Building an antibody against an ACT domain-containing protein

How can an antibody hold on to a surface that offers so little of any one thing? The site on this ACT domain-containing protein, from Aerococcaceae, mixes small and polar side chains on its helices with a polar loop, a few scattered charges and only a little exposed greasy surface. A binder has to fit closely against the small residues, satisfy the polar ones and place opposite charges where they count. The binder here is an antibody Fv, a heavy-chain and a light-chain variable domain, numbered sequentially along each chain.

The target sequence is MKAFISVSGKDRVGILASVSTLCQQYNANILDVSQTILDDYFTMGMLVSIDQLSASFSDFQDALQTKISDMQIHVMHEDSFTAMQRI

The starting antibody, heavy chain then light chain, is VH: QVQLQQPGAELVKPGASVKLSCKASGYTFTIYEMNWVKQRPGQGLEWIGNIYPSVGLANYNERFKSKATLTVDTSSSTAYMQLSSLTSDDSAVYYCARDGKFTLTLEYWGQGTLVTVSA VL: EIVMTQAAPSVPVTPGESVSISCRSSKSLENFYGILLLYWFLQRPGQSPQLLIYRATKRASGVPDRFSGSGSGTAFTLRISRVEAEDVGVYYCLQDLTGLLTFGAGTKLELK

In silico complex, binder last:
């Protein structure tokens, strides 16, 4: 079971470190990371395994949105993307 | 249970440096950031900075960038703050503090180290 | 830098009274998701600070329900119902909107 984390906003030091630290706290294993800086904007996609997540999916999402509050963070469960594709 | 252990006091001379320690126990040291806070006698709290122990990345309050250096030793679960070029303005209690669960800021505090700078 | 202002340096109170402590920020503390990154701490004489309220309105574990937080945007209030002797100390607000933390100057609660 996987989730996709997207992060975007004004670039600053420590964004990747913050997200990675929260993944460790929640036992979300980082599978892949892609990041780009476009002008002053940071963008990142991160694929994580949530098989061993130490809290609910909603608690994980809430923690990311609370801790990195100067960014747009979207977390998509794999099942949500797969289900939408069938229609 | 989370504990943050700090020495009670340090007496230092002007112009010297001091390295303050914060020994953590009761949790996985590398997965929580450590914060440092200054409080001069009879005055309020000032945030100095934090450090991510897993990678050693520190962020500083601009006012403290030339004064403080944050490091960690993950093998001993200890965070350190070095204060350089000490003056009487640096005489204060220095706390280490860890965030709590993912939504709680500065939930756990050490008892503080009183640094006294005197000739 | 986000400036946190606690206009009252001290507030006298009679035991059993209710009291309110105010805090203002130079900028809205609401993030993109409507979360208010405002926190309240109590420092009793001779002790380390203690977290009382997180996300403006939520009590930390073990904090009595006579403490409550409110506010939005740039204006926040800590209310203490039926003040007890152990509530004496300095109350600080803190913002954590960007990860660069700033405290208010503190408001000392004193019993008459």
């Amino acid at each position: 079971m996987k989730a996709f984390i997207s992060v975007s906003g004004k670039d600053r030091v420590g964004i990747l470190a913050s997200v990675s630290t929260l993944c460790q706290q929640y036992n979300a294993n980082i599978l892949d990371v892609s990041q780009t800086i476009l002008d002053d904007y940071f963008t990142m996609g991160m694929l994580v395994s949530i098989d061993q997540l130490s809290a609910s999916f909603s608690d994980f999402q809430d923690a990311l949105q609370t801790k990195i509050s100067d960014m747009q963070i979207h977390v998509m469960h794999e099942d949500s993307f797969t289900a939408m594709q069938r229609i | 249970q989370v504990q943050l252990q700090q020495p009670g006091a340090e007496l230092v001379k002007p112009g010297a440096s001091v390295k303050l320690s914060c020994k953590a126990s009761g949790y996985t040291f590398t997965i929580y950031e450590m914060n440092w806070v200054k409080q001069r006698p009879g005055q309020g709290l000032e945030w100095i900075g934090n450090i991510y122990p897993s990678v050693g990345l520190a962020n500083y309050n601009e006012r403290f960038k030339s004064k403080a250096t944050l490091t960690v030793d993950t093998s001993s679960s200890t965070a350190y703050m070095q204060l350089s070029s000490l003056t009487s303005d640096d005489s204060a209690v220095y706390y280490c503090a860890r965030d709590g669960k993912f939504t709680l800021t500065l939930e756990y505090w050490g008892q503080g180290t009183l640094v006294t700078v005197s000739a | 830098e986000i400036v946190m202002t606690q206009a009252a340096p001290s507030v006298p109170v009679t035991p059993g009274e209710s009291v309110s402590i105010s805090c203002r920020s130079s900028k809205s503390l609401e993030n993109f998701y409507g979360i208010l990154l405002l926190y309240w701490f109590l420092q009793r004489p001779g002790q380390s600070p203690q977290l009382l309220i997180y996300r403006a309105t939520k009590r930390a574990s073990g904090v009595p329900d006579r403490f409550s937080g409110s506010g939005s945007g740039t204006a926040f209030t800590l209310r203490i119902s039926r003040v007890e002797a152990e509530d004496v100390g300095v109350y600080y607000c803190l913002q954590d909107l960007t990860g660069l933390l700033t405290f208010g100057a503190g408001t000392k609660l004193e019993l008459k």

All structures here are computed models, and every gain or loss in binding is a prediction, not a measurement.

In the starting model, heavy-chain Ile31 and Tyr32 lie against the target's Gln24 and Gln25, heavy-chain Tyr52 covers the target's Ser18 and Thr21, and heavy-chain Glu33 and Asp99 both pair with the target's Lys67. The light chain works along the target's Asp62 to Ile73, with its long CDR-L1 doing much of the contact and light-chain Arg55 forming a salt bridge with the target's Asp62. This is the first working design.

Problem: The first candidate makes two light-chain changes, Y33F in CDR-L1 and L97I in CDR-L3. Does the pair help?

Solution: The candidate is a poorer predicted binder, so the working design stays as it is. Light-chain Tyr33 packs against the target's Gln65 and its side chain hydrogen-bonds to the backbone of Ile73, while the backbone of light-chain Leu97 bonds to the target's Ser69. Phenylalanine has no hydroxyl with which to keep the Ile73 bond, but the new side chains are not placed reliably and the two changes came together, so the cause stays open.

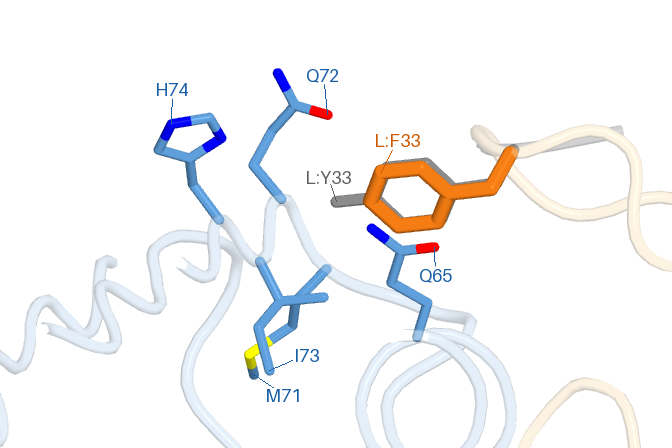
Close-up of light-chain Y33F near the target's Gln65, Met71, Gln72, Ile73 and His74, with the old side chain in gray, the new one in orange and the target's residues in blue. Only one of the repeated predictions is pictured each time, with dashes for its possible hydrogen bonds; the text counts only contacts that most of the models share.

Problem: Heavy-chain Tyr52 sits in CDR-H2. What does Y52R do there, trading an aromatic ring for a long, positively charged chain?

Solution: Predicted binding is reduced, and the change is not kept. The tyrosine packs on the target's Ser18 and Thr21, and the model gives no dependable position for the arginine. A likely reason is that a charged chain is a poor substitute for an aromatic ring against these small, uncharged residues.

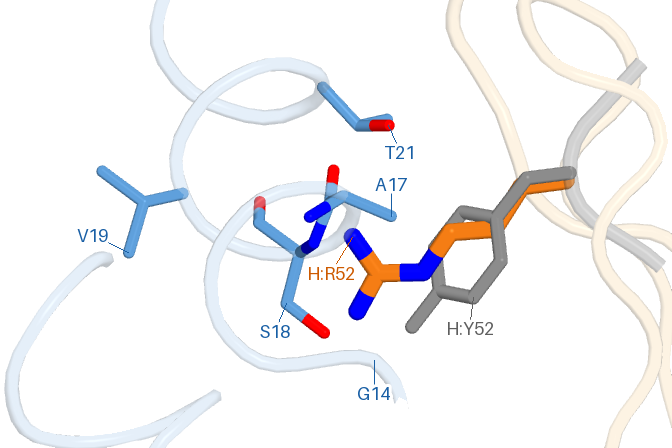
Close-up of heavy-chain Y52R, laid onto the earlier design's pose, near the target's Gly14, Ala17, Ser18, Val19 and Thr21.

Problem: Light-chain D96N, in CDR-L3, removes a negative charge and leaves a side chain of nearly the same size. Does the charge matter?

Solution: This candidate is a better predicted binder and becomes the working design. The aspartate only grazes the target's Ser69, and the asparagine makes no lasting contact at all. Elsewhere, heavy-chain Lys101 now packs on the target's Tyr26, bonds to it through its backbone and hydrogen-bonds to the target's Ser54, while heavy-chain Phe102 leaves Tyr26 and light-chain Leu97 loses its backbone bond to Ser69. Perhaps losing a negative charge helps because the target's own Asp70 is next to Ser69, though the contacts do not prove it.

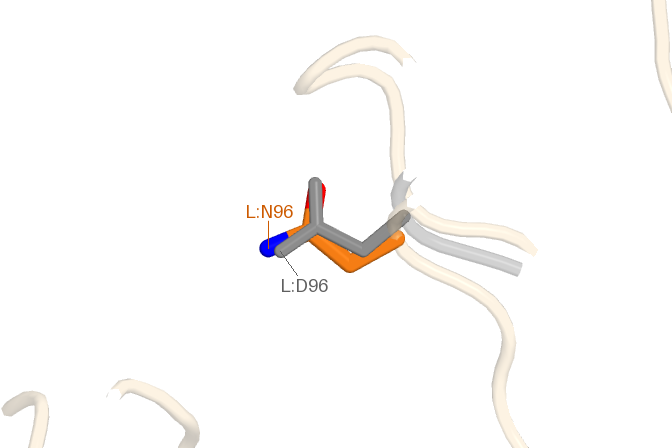
Close-up of light-chain D96N, with no target residue close enough to be drawn.

Problem: What if light-chain Tyr33, in CDR-L1, becomes a smaller and wholly nonpolar residue, through Y33L?

Solution: Predicted binding is essentially unchanged, and the working design keeps its tyrosine. The leucine still packs on the target's Gln65 but gives up the side-chain bond to the backbone of Ile73. Light-chain Phe32 now packs on Ile73, which may make up for the lost bond.

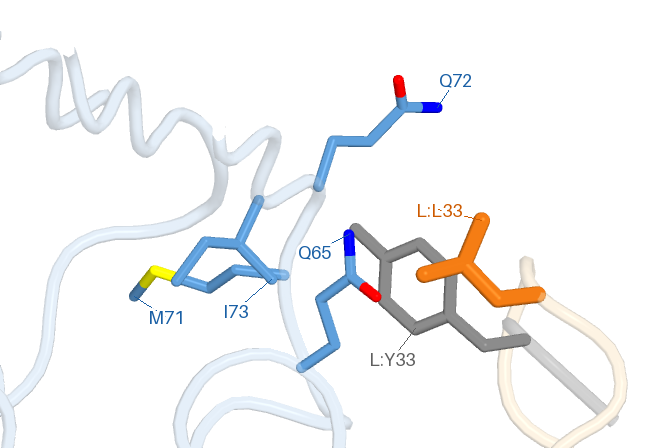
Close-up of light-chain Y33L near the target's Gln65, Met71, Gln72 and Ile73.

Problem: Heavy-chain Ser54 lies in CDR-H2. Does S54A, which strips away its hydroxyl, cost anything?

Solution: Computed binding neither rises nor falls to any real degree, and the change is not carried forward. The serine makes only a slight contact with the target's Gln24, and the alanine makes none that lasts. The side chain probably had little to lose.

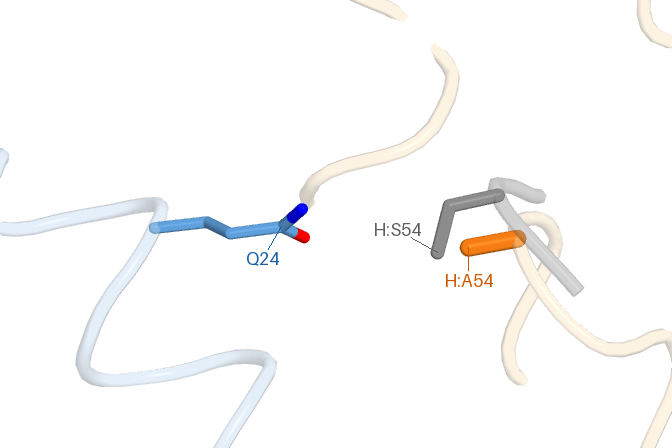
Close-up of heavy-chain S54A near the target's Gln24.

Problem: The next candidate brings in leucine three times, with heavy-chain I31L in CDR-H1 and light-chain Y33L and I35L in CDR-L1. Can leucine stand in at all three places?

Solution: The candidate is a far poorer predicted binder and is set aside. In the working design, heavy-chain Ile31 packs on the target's Gln24 and Gln25 and bonds to Gln25 through its backbone, light-chain Tyr33 holds Gln65 and Ile73, and light-chain Ile35 packs on Gln65 and Thr66. None of the three leucines has a reliable modelled position. Since Y33L alone made no real difference, suspicion falls on the two isoleucine changes or on the combination, but nothing here separates them.

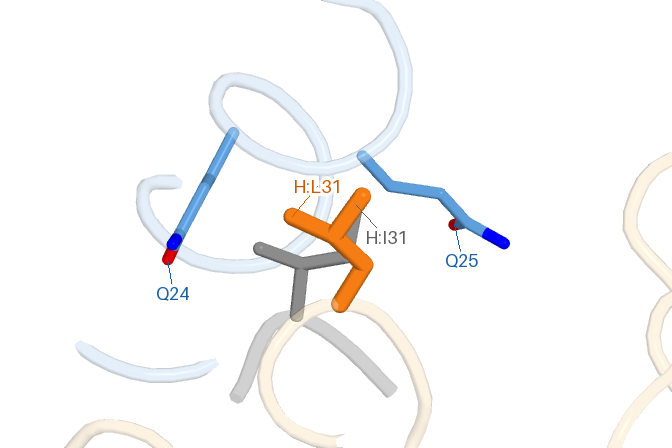
Close-up of heavy-chain I31L near the target's Gln24 and Gln25.

Problem: Light-chain L37I, also in CDR-L1, keeps size and greasiness and alters only the branching. Can so small a change register?

Solution: It does, and the candidate outperforms the working design in silico and replaces it. Where the leucine packs on the target's Thr66 alone, the isoleucine reaches both Thr66 and Ser69, although light-chain Ile35 no longer packs on Gln65. With size and polarity held constant, the different shape is the likely source of the gain.

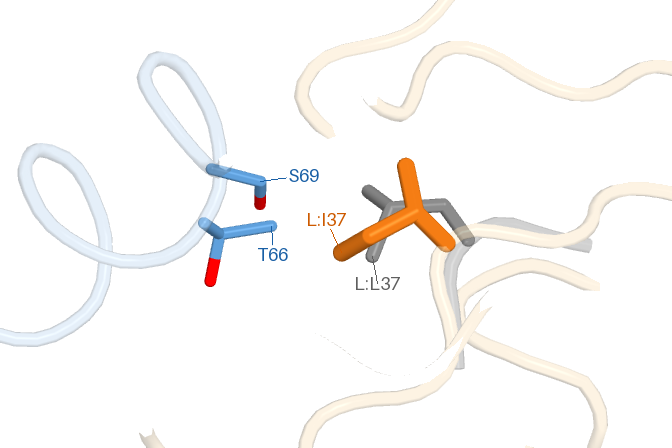
Close-up of light-chain L37I near the target's Thr66 and Ser69.

Problem: With D96N and L37I now in the light chain, how does heavy-chain Y52R fare in this new setting?

Solution: Computed binding goes down sharply, and the tyrosine stays. It packs on the target's Ala17, Ser18 and Thr21, while the arginine manages only a hydrogen bond to Ser18. Light-chain Tyr33 and Ile35 pick up packing on Ile73 and Gln65, but light-chain Ile37 loses Ser69. One polar bond probably does not repay the lost aromatic packing.

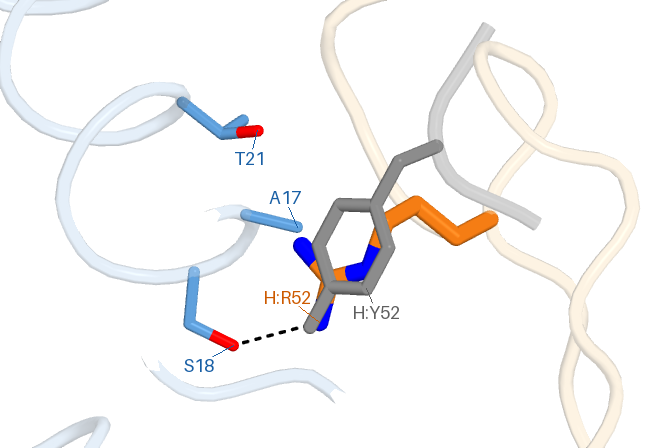
Close-up of heavy-chain Y52R near the target's Ala17, Ser18 and Thr21.

Problem: Three changes arrive together: heavy-chain Y52D in CDR-H2, light-chain F32K in CDR-L1 and light-chain R55S in CDR-L2. What becomes of the interface?

Solution: The candidate underperforms badly in silico, and none of the changes is kept. Heavy-chain Tyr52 packs on Ala17, Ser18 and Thr21 of the target, light-chain Phe32 on Asp70, Met71 and Gln72, and light-chain Arg55 on Thr66. The replacements have no trustworthy placement. Losing two aromatic rings at once is a plausible cause, but the three changes cannot be told apart.

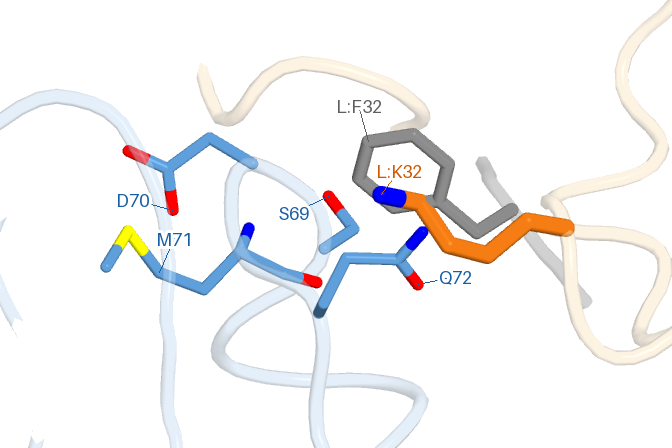
Close-up of light-chain F32K near the target's Ser69, Asp70, Met71 and Gln72.

Problem: Heavy-chain S54N enlarges a polar side chain in CDR-H2, while heavy-chain D99T removes an acid from CDR-H3. Where does the balance fall?

Solution: Close to level: predicted binding is about the same, and the working design stands. The asparagine gains a hydrogen bond to the target's Gln24, and heavy-chain Tyr52 gains one to Ser18. Against that, the threonine scarcely meets Lys67, where the aspartate had a salt bridge, and light-chain Phe32 no longer packs on Asp70. The new polar bonds may offset the lost charge pair.

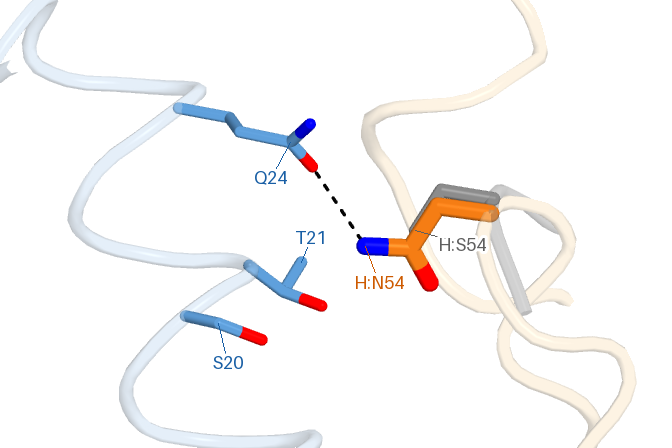
Close-up of heavy-chain S54N near the target's Ser20, Thr21 and Gln24.

Problem: Heavy-chain Leu57 is at the far end of CDR-H2. Does L57Y, with its larger aromatic side chain, bring more grip?

Solution: It brings more contact but no clear change in predicted binding, so the leucine remains. The leucine only brushes the target's Val13, Gly14 and Ala17, whereas the tyrosine packs on all three. Why this extra packing earns nothing is not evident from the contacts.

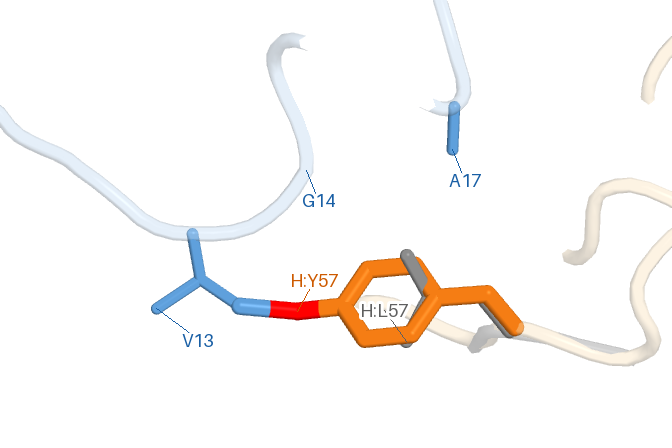
Close-up of heavy-chain L57Y near the target's Val13, Gly14 and Ala17.

Problem: Two heavy-chain changes come next, Y52F in CDR-H2, which drops a hydroxyl but keeps the ring, and K101Q in CDR-H3, which drops a positive charge. What is their joint effect?

Solution: Predicted binding is improved, and both changes enter the working design. The phenylalanine packs on the target's Ala17, Ser18 and Thr21 just as the tyrosine did. The glutamine still packs on Tyr26 and bonds to it through its backbone, and it exchanges the lysine's bond to Ser54 for a side-chain bond to the backbone of Gln25. Heavy-chain Phe102 also packs on Tyr26 again, and light-chain Leu97 forms a backbone-to-backbone bond with Asp70. The ring seems to be what matters at position 52, but the gain cannot be divided between the two changes.

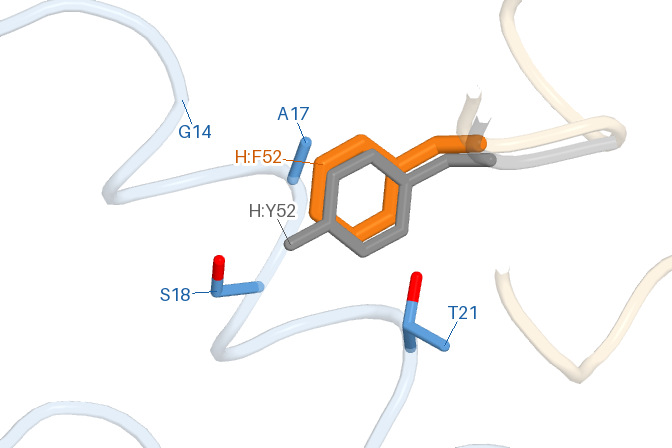
Close-up of heavy-chain Y52F near the target's Gly14, Ala17, Ser18 and Thr21.

Problem: Light-chain N31T, in CDR-L1, replaces an amide with a smaller side chain that is still polar. Is polarity alone enough?

Solution: Apparently not, as this is a poorer predicted binder and the asparagine is retained. The asparagine's side chain bonds to the backbone of the target's Gln65, and the residue also hydrogen-bonds to Ser69 and packs on it. The threonine keeps only the packing. New contacts elsewhere, including heavy-chain Phe102 on the target's Ala55, do not make up the difference. The loss of the amide's hydrogen bonds is the likely reason.

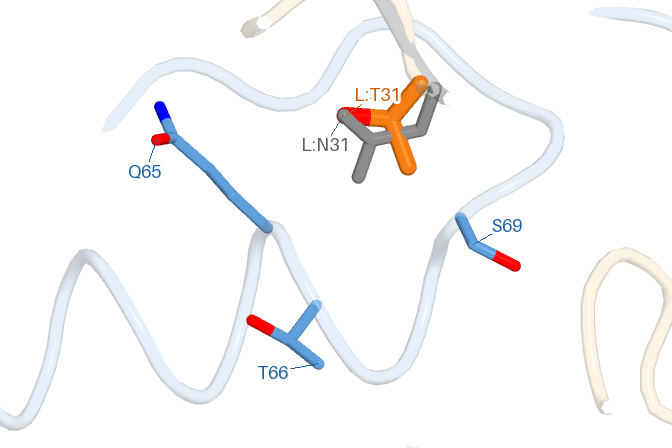
Close-up of light-chain N31T near the target's Gln65, Thr66 and Ser69.

Problem: The following candidate joins heavy-chain F102V in CDR-H3 with light-chain Y33L and I35K in CDR-L1. What do a smaller side chain, a lost hydroxyl and a new positive charge add up to?

Solution: A better predicted binder, and all three changes are carried forward. Light-chain Lys35 forms a salt bridge with the target's Asp62 and packs on Gln65 and Thr66, where the isoleucine touched only Thr66. Light-chain Arg55 also pairs with Asp62, and light-chain Leu97 and Thr98 now pack on Ser69 and Asp70. In exchange, Val102 loses the phenylalanine's hold on Tyr26, and Leu33 keeps Gln65 but not the bond to Ile73. A positive charge facing Asp62 is a natural explanation, though the three changes were not separated.

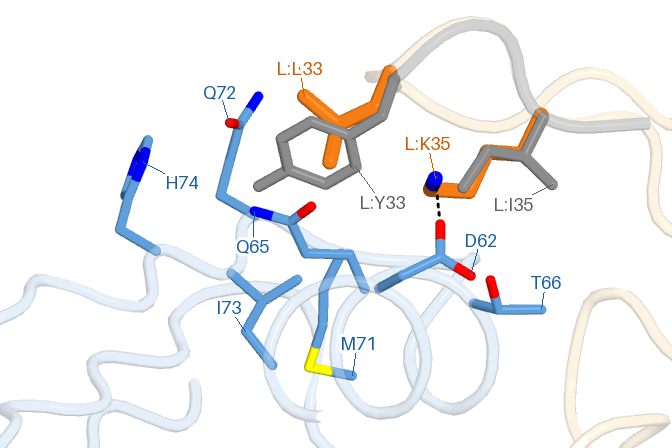
Close-up of light-chain Y33L and I35K near the target's Asp62, Gln65, Thr66, Met71, Gln72, Ile73 and His74.

Problem: Heavy-chain S54D and L104Q, in CDR-H2 and CDR-H3, are now combined with light-chain N96D, which restores the original CDR-L3 acid. How does the interface respond?

Solution: Computed binding falls steeply, and the working design is untouched. Heavy-chain Leu104 packs on the target's Ala63 and Thr66, heavy-chain Ser54 barely meets Gln24, and light-chain Asn96 has no steady contact. The model cannot place the new side chains with confidence. Swapping a greasy leucine for a polar glutamine beside Ala63 may hurt, as may two added negative charges, but the blame cannot be assigned.

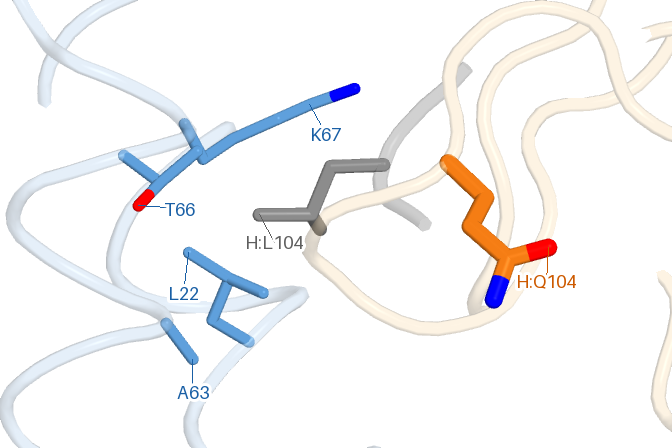
Close-up of heavy-chain L104Q near the target's Leu22, Ala63, Thr66 and Lys67.

Problem: Heavy-chain T30Y and I31N, both in CDR-H1, are paired with light-chain K35Y in CDR-L1. Can tyrosine and asparagine serve in these places?

Solution: Less well, it seems: predicted binding is reduced, and none of the changes is adopted. Heavy-chain Tyr30 touches Gln24 as faintly as the threonine did. Heavy-chain Asn31 keeps its backbone bond to Gln25 and its packing on Gln24 but no longer packs on Gln25. Light-chain Tyr35 hydrogen-bonds to Asp62 and packs on Thr66, losing the lysine's salt bridge and its packing on Gln65. An uncharged tyrosine is probably a weaker partner for Asp62, though the other changes may contribute.

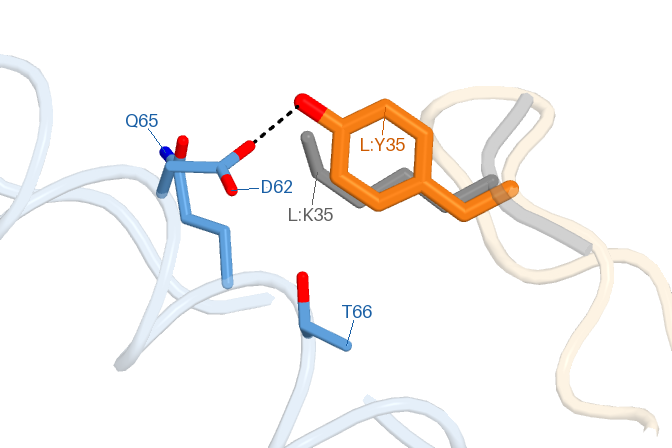
Close-up of light-chain K35Y near the target's Asp62, Gln65 and Thr66.

The working design is therefore the overall best, and it is a far better predicted binder than the starting antibody. It carries heavy-chain Y52F, K101Q and F102V, and light-chain Y33L, I35K, L37I and D96N. Its sequence, heavy chain then light chain, is VH: QVQLQQPGAELVKPGASVKLSCKASGYTFTIYEMNWVKQRPGQGLEWIGNIFPSVGLANYNERFKSKATLTVDTSSSTAYMQLSSLTSDDSAVYYCARDGQVTLTLEYWGQGTLVTVSA VL: EIVMTQAAPSVPVTPGESVSISCRSSKSLENFLGKLILYWFLQRPGQSPQLLIYRATKRASGVPDRFSGSGSGTAFTLRISRVEAEDVGVYYCLQNLTGLLTFGAGTKLELK

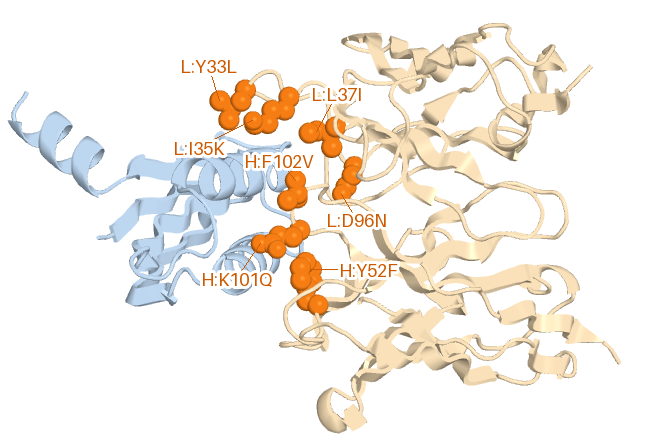
The whole final complex, with the target in pale blue, the binder in pale orange and the side chains that differ from the start shown as orange spheres.

What does this target want from a binder? The predictions favor an aromatic side chain at heavy-chain 52, against Ala17, Ser18 and Thr21: tyrosine and phenylalanine both serve, while arginine fails twice on its own. They favor asparagine at light-chain 31, for its bonds to Gln65 and Ser69, and isoleucine at light-chain 37. At light-chain 96, asparagine is preferred to aspartate.

Other lessons are less certain because changes came together. A basic residue at light-chain 35 looks well matched to Asp62, alongside light-chain Arg55. Isoleucine at heavy-chain 31, leucine at heavy-chain 104 and phenylalanine at light-chain 32 are best left alone, since their replacements appear only in poorer candidates. Heavy-chain Glu33 and Asp99 both answer Lys67, yet losing Asp99 alongside S54N costs little.

Some positions are forgiving. Light-chain 33 accepts tyrosine or leucine, heavy-chain 57 accepts leucine or tyrosine, and heavy-chain 54 accepts alanine. What the predictions advise against is a charge in place of the ring at heavy-chain 52, and, more tentatively, new acids near Gln24 or Ser69. They also caution that added contact, as with L57Y, does not by itself promise better binding.